User: How can a nanobody grip a largely helical surface where greasy side chains lie among charged ones? The target is an MPN domain-containing protein from Lentisphaerota.

Target sequence: MNHQPWEEMMKLYVKEKSDLGYYASEPSSVFQEFKCLADADQESLWILGTNTKNKVKIKEMINLGGLDSCNVYPRIIFKRLIMTDCSAVIMIHNHPSGIPDPSNDDIRLTSIVKDGAKIFDIRLLDHIIVGENSYFSFREKNLI

Starting nanobody: EVQLVESGGGLVQAGGSLRLSCVASGIILGLYILAWYRQPPGNERDWVATILDELTFYADSVKGRFTVSRDNAKNTLYLQMNSLEPEDTATYYCWDVQLRIWGQGTLVTVSS

Computed backbone of the complex, before any changes:
């Protein structure tokens, strides 16, 4: 069988979590939703797009691989949020190392998305980094 | 090296028009989000307009009077400003969301 390993792995995680009717309001509940990413051997970036009541409208992988500014284009993120009529976004990514502390690139990406979100009247609610049995929430640390 | 260079500012009477240009070098304009901001004298920079692919976005204060556009072949972002009011007096800046860089700005003065 010929597979695309990253596609198959992501399909398994996404298929079980495609109920878009749930509410994403607490960092710990978002972590539980994405906890399986801690087992992945690559970084990935996901977004949850929500309405004004934090009801999830979209759950999508934006990037597979490192999160430096050359690999993630805010244009793609905002196009998807706008086309699905989202008013807010949560970013989620994983650190295969198991350590959820943000890198400088993670901090920079968060700032870029926060600035872009203001332009489009979209709220960046949080950025959550998934590690082994733990997470880092930018909102809990007052970095958003 | 990435640079953003604004031009086209000047002195204009109320009701008049100007077209501003922002020439980008070192990037492919269509892969980035560039926006127009303005800084009135003694005030902070305020967002004015953005283009994202075919979509355009405007601050409420300029809707119907300003038009943002771009020419990807010239790697240039434009701001057409019509029906100018004295409250539009500001230094106008081009901003890239992803690289977080500003141009040097171009001054627009609208006299009554």
């Amino acid at each position: 069988m010929n597979h695309q390993p990253w596609e198959e792995m992501m399909k398994l995680y996404v298929k079980e979590k495609s109920d878009l009717g749930y509410y994403a309001s607490e960092p710990s509940s978002v972590f539980q939703e994405f906890k399986c990413l801690a087992d992945a051997d690559q970084e990935s970036l996901w977004i949850l797009g929500t309405n004004t009541k934090n009801k999830v409208k979209i759950k999508e992988m934006i990037n597979l691989g490192g999160l430096d500014s050359c690999n993630v284009y805010p244009r793609i993120i905002f196009k998807r949020l706008i086309m699905t009529d989202c008013s807010a976004v949560i970013m989620i990514h994983n650190h295969p190392s198991g350590i959820p502390d943000p890198s400088n690139d993670d901090i920079r990406l968060t700032s870029i998305v926060k600035d872009g979100a203001k332009i489009f009247d979209i709220r960046l609610l949080d950025h959550i980094i998934v590690g082994e049995n733990s997470y880092f929430s930018f909102r809990e640390k007052n970095l958003i | 090296e990435v640079q953003l260079v604004e031009s086209g500012g000047g002195l204009v009477q109320a009701g008049g028009s100007l077209r501003l240009s922002c020439v980008a070098s070192g990037i492919i304009l269509g892969l980035y989000i560039l926006a127009w901001y303005r800084q009135p004298p003694g005030n902070e920079r305020d967002w004015v307009a953005t283009i994202l692919d075919e979509l355009t976005f405007y601050a409420d204060s300029v809707k119907g009077r300003f038009t943002v556009s771009r020419d990807n072949a010239k790697n240039t972002l434009y701001l057409q400003m019509n029906s100018l009011e004295p409250e539009d007096t500001a230094t106008y800046y081009c901003w890239d969301v992803q690289l977080r860089i500003w141009g040097q700005g171009t001054l627009v003065t609208v006299s009554s």

Reply: It has to cover nonpolar patches without leaving nearby charges buried and unpaired. Initially, binder I33, T50, L52 and F57 surround target F120, while binder D53 and E54 pair with target K79. Numbering is sequential along each chain, not an antibody scheme. All structures and binding effects here are computed, not measured.

User: Taking that nanobody as the parent sequence, what does W95→R in CDR3 do?

Reply: It is predicted to be strongly deleterious. Tryptophan only grazes target D115, and although arginine could pair with that acid, the mutant has no reliable modelled placement. The ring may support the nanobody's own structure.

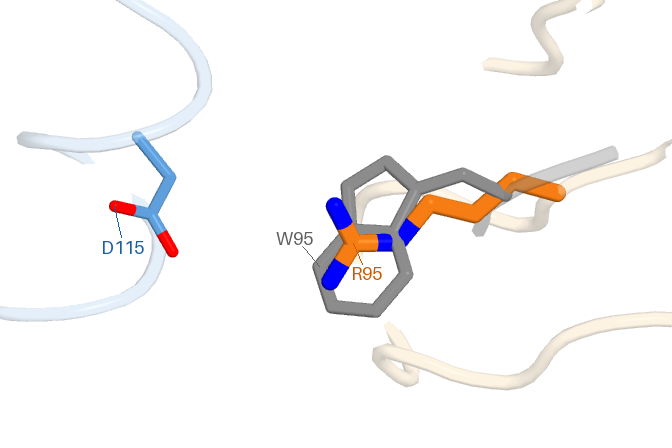
W95→R near target D115, with the old side chain gray, the new one orange and target residues blue. These views use one predicted model apiece and draw its polar contacts as dashes; the text follows the consensus of the predictions, so the two can differ.

User: What about I33→L, A35→P, D53→K and F57→S together?

Reply: Predicted binding is greatly reduced, and the complex cannot be modelled with confidence. Lysine replaces an acid paired with target R75 and K79, inviting repulsion, while serine removes a ring lying against I82 and F120. No single substitution can be blamed.

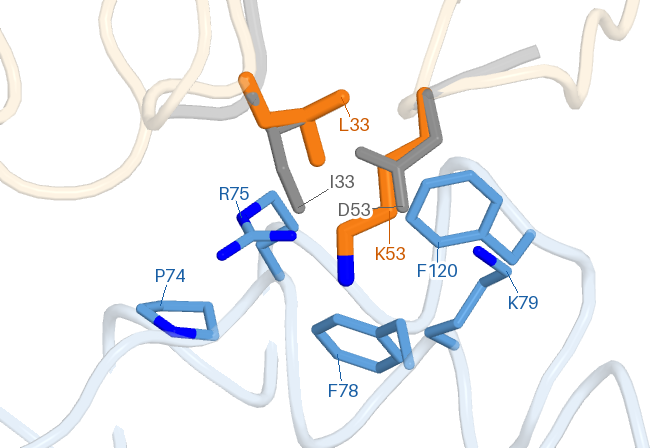
I33→L and D53→K overlaid on the parent's pose, near target R75, K79 and F120.

User: And A35→Y, T50→L, L55→F and L99→Q?

Reply: This combination is also predicted to be strongly deleterious, leaving the binding mode uncertain. Of these binder residues, only T50 has substantial contact, with target I119 and F120. Larger side chains might crowd the interface, but their effects are inseparable.

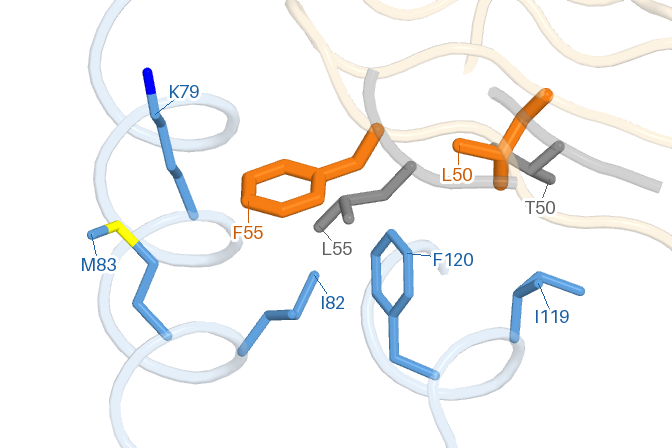
T50→L and L55→F near target I82, M83, I119 and F120.

User: What happens with F57→V alone, in CDR2?

Reply: Predicted binding is sharply reduced. Phenylalanine spans target I82 and F120, whereas valine reaches only F120. Binder L55 picks up I82, apparently without making good the loss.

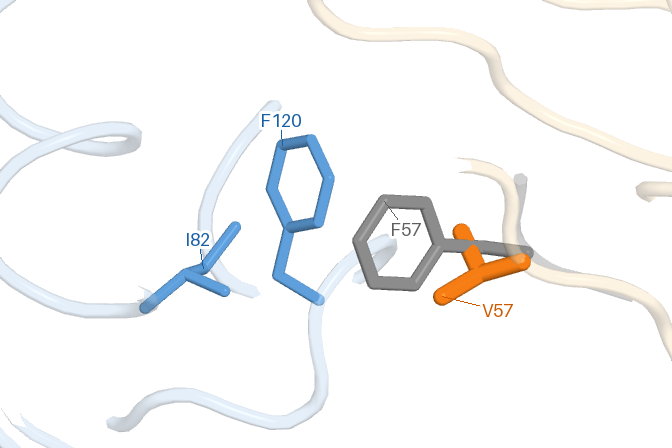
F57→V beside target I82 and F120.

User: And F57→M?

Reply: It is predicted to be deleterious, though less so than valine. Methionine likewise keeps F120 and leaves I82 to binder L55. Its length may replace more of the ring's nonpolar surface.

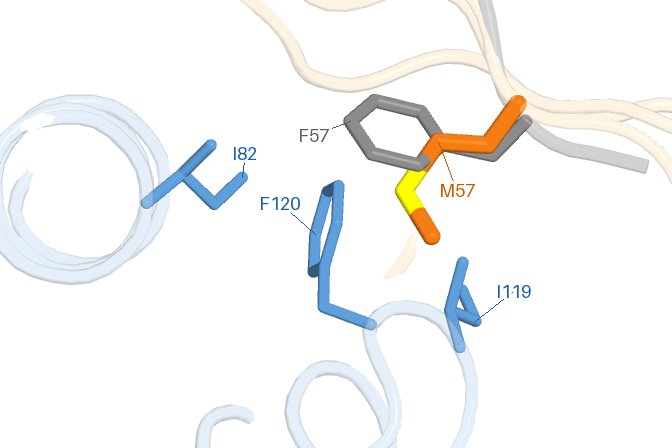
F57→M beside target I82, I119 and F120.

User: How does V97→L in CDR3 fare?

Reply: Predicted binding is improved, and this mutant becomes the parent sequence. Valine merely brushes target I112, G116 and I119, while leucine settles against I112, D115 and G116. Its extra reach probably fills the space that glycine leaves on the helix.

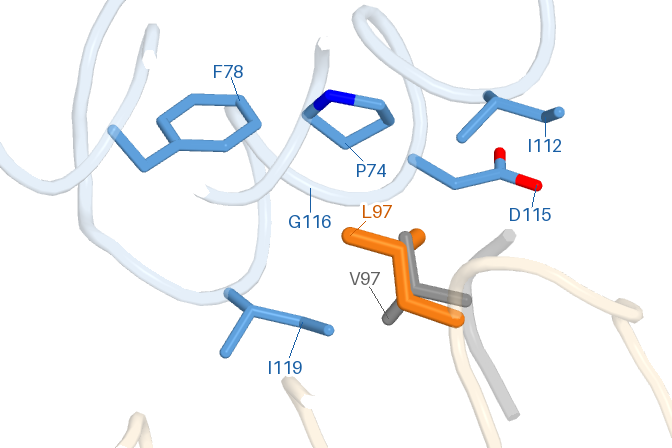
V97→L near target I112, D115, G116 and I119.

User: What does D53→H in CDR2 do?

Reply: The substitution is predicted to be strongly deleterious. Aspartate forms salt bridges with target R75 and K79. Histidine touches both and hydrogen-bonds to R75, as does the backbone of binder L31, but binder L52 loses K79. Neutral contacts seem a poor replacement for charge pairing here.

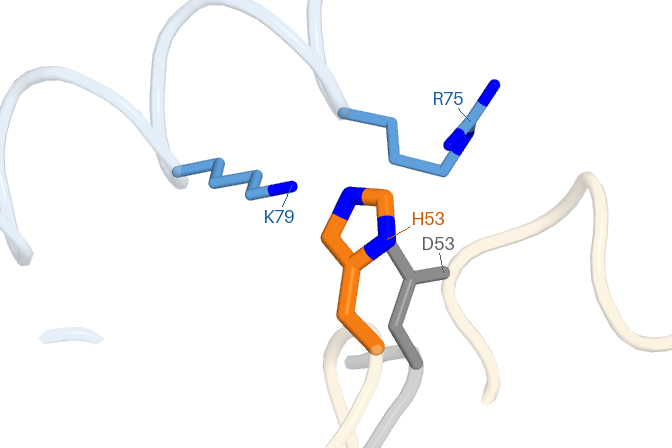
D53→H beside target R75 and K79.

User: And R100→Q in CDR3?

Reply: It is predicted to be beneficial and is carried forward. Arginine lies against target S111 and I112 and forms a salt bridge with D115. Glutamine keeps I112 and hydrogen-bonds to D115 and to S111, including its backbone. A neutral amide may also sit more comfortably near target R108, which is close to the arginine in the starting model.

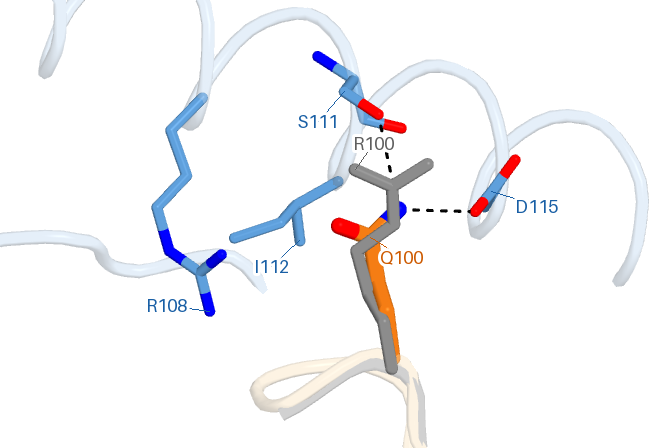
R100→Q among target R108, S111, I112 and D115.

User: What about L55→P in CDR2?

Reply: Predicted binding is reduced. Leucine skims target I82, and proline makes no lasting contact. Binder Y32 also loses target R75, E54 its salt bridge to K79, and Q100 a hydrogen bond to S111. Proline's constrained backbone may shift the loop.

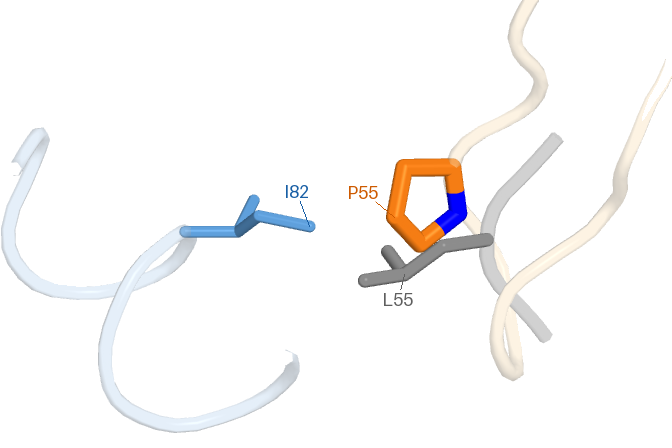
L55→P near target I82.

User: Suppose G30→S, L31→N, L55→I and F57→V come together?

Reply: Predicted binding is improved, so all four enter the parent sequence. In CDR1, S30 and N31 now lightly touch target R75. Binder I55 rests firmly on target I82, V57 keeps only F120, and I33 gains F78, although Y32, W95 and Q98 lose contacts. F57→V alone is predicted to be deleterious in the starting nanobody, so context matters. Isoleucine may compensate at I82, but no mutant isolates its contribution.

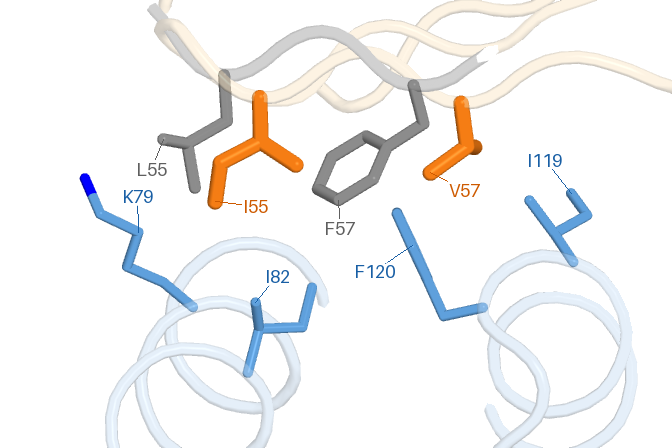
F57→V and L55→I near target K79, I82, I119 and F120.

User: What does the reversal L97→V do?

Reply: It is predicted to be strongly deleterious. Leucine now contacts target P74 and F78 as well as I112, D115 and G116, whereas valine just grazes I112, G116 and I119. This again suggests that the hollow needs leucine's reach.

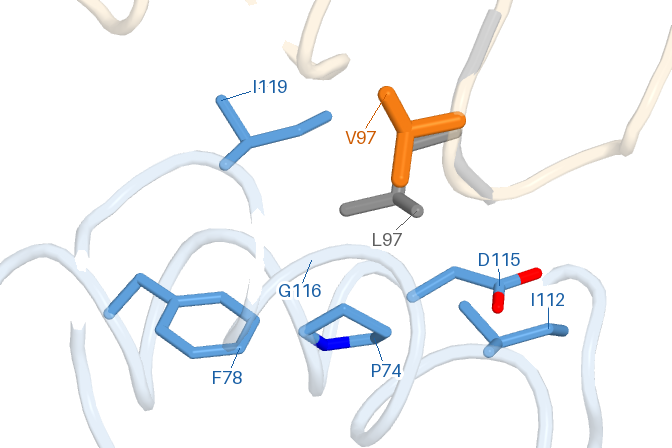
L97→V near target P74, F78, I112, D115 and G116.

User: And V57→I?

Reply: Predicted binding is essentially unchanged, and valine stays. Isoleucine retains target F120 and adds I119, while binder E54 loses its salt bridge to K79. Either branched side chain appears adequate in this background.

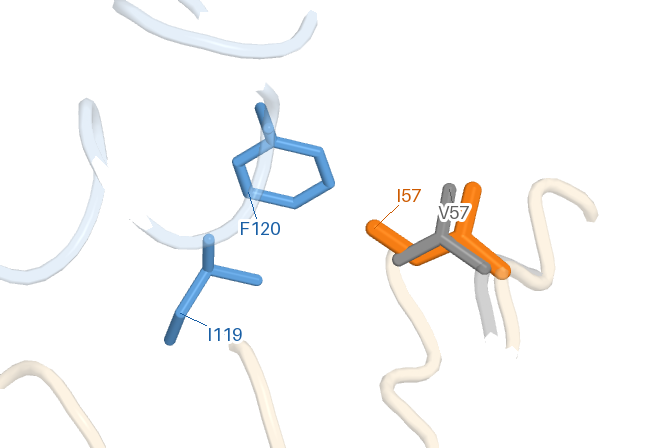
V57→I beside target I119 and F120.

User: How about N31→D, I33→E, I55→G and Q98→K?

Reply: Predicted binding is greatly reduced, with no dependable model of the complex. Glutamate brings charge to where binder I33 covers target P74, R75, F78 and F120. Glycine removes the side chain touching I82, and lysine replaces a glutamine that hydrogen-bonds to the target's S69 backbone. Any of these could contribute.

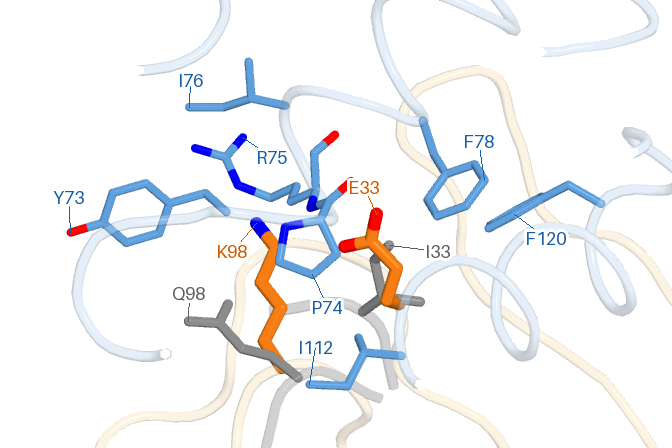
I33→E and Q98→K overlaid on the parent's pose, near target Y73, P74, R75, F78 and F120.

User: And I33→F, L52→V, I55→L and W95→Y?

Reply: The set is predicted to be strongly deleterious. Binder F33 loses target R75 and F78, and V52 keeps R75 but loses F78, K79 and F120. Binder L55 still meets I82, while Y95 trades contact with I119 for a hydrogen bond to D115. Poorer coverage of the target's aromatic rings is a plausible cause, though the substitutions are not separated.

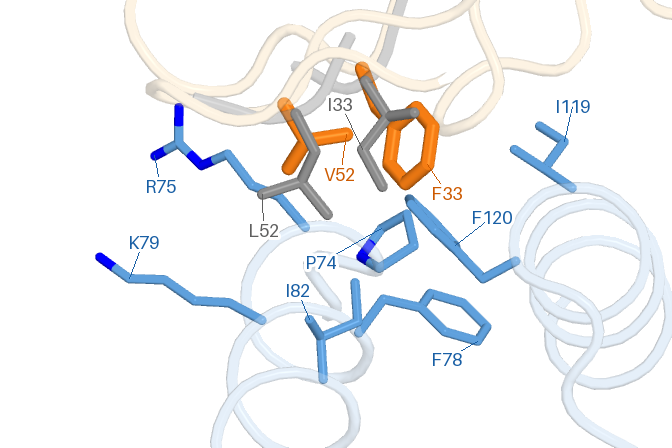
I33→F and L52→V near target P74, R75, F78, K79 and F120.

User: What does I55→V do?

Reply: It is predicted to be neutral, so isoleucine remains. Valine also contacts target I82, suggesting that the shorter branch suffices. Binder E54 again loses its salt bridge to K79 at little apparent cost.

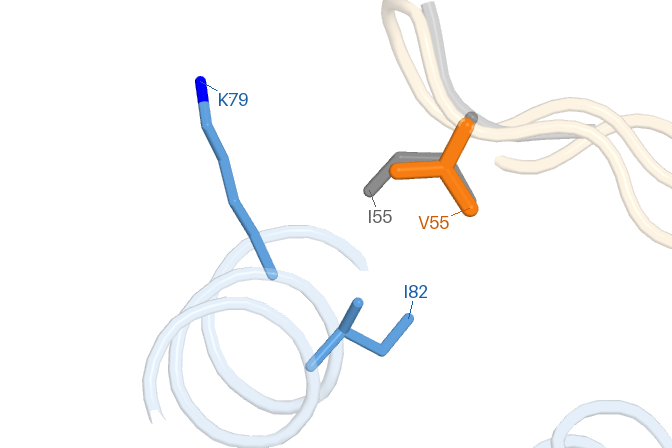
I55→V near target K79 and I82.

User: And D53→G?

Reply: Predicted binding is severely reduced. Glycine gives up the salt bridges to target R75 and K79 and makes no stable contact. Binder I33 also loses F78, and E54 loses K79. Together with the histidine mutant, this suggests that the carboxylate anchors CDR2.

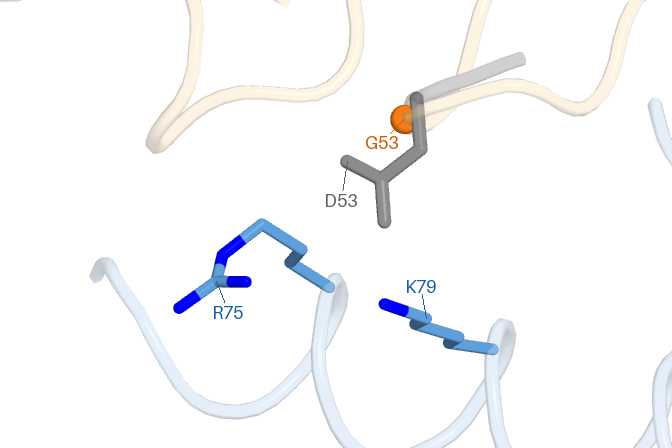
D53→G beside target R75 and K79.

User: Which design is best overall?

Reply: The one combining G30→S, L31→N, L55→I, F57→V, V97→L and R100→Q. Its predicted binding is greatly improved over the start, and its interface is modelled with confidence.

Final nanobody: EVQLVESGGGLVQAGGSLRLSCVASGIILSNYILAWYRQPPGNERDWVATILDEITVYADSVKGRFTVSRDNAKNTLYLQMNSLEPEDTATYYCWDLQLQIWGQGTLVTVSS

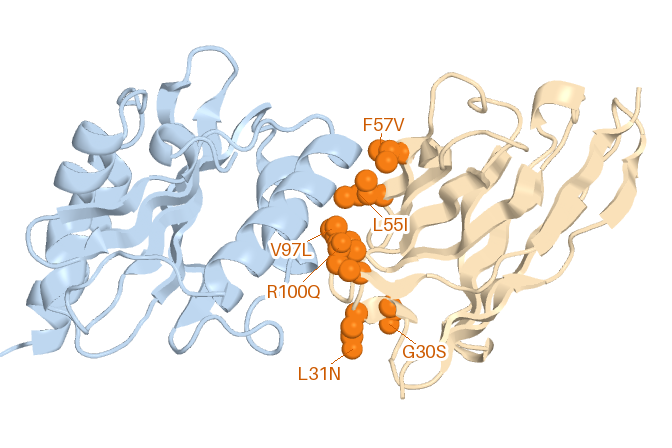
The final complex, with the target pale blue, the binder pale orange and side chains differing from the start as orange spheres.

User: So what does this target want from a binder?

Reply: The predictions favor a nonpolar center with well-matched polar edges. The clearest preferences are leucine at binder 97, against target I112 and G116, and aspartate at 53, pairing with target R75 and K79. The E54 salt bridge looks more dispensable. At binder 100, glutamine is favored over arginine beside target D115.

Binder I33 and L52 cover target F78 and F120, T50 and framework W47 meet I119, and Q98 hydrogen-bonds to the S69 backbone, though none is tested alone. In the final background, isoleucine or valine serves at 55, against target I82, and at 57, against F120.

The predictions argue against losing the acid at 53, shortening 97 to valine, replacing W95 with arginine, placing proline at 55, or shrinking F57 without accompanying changes.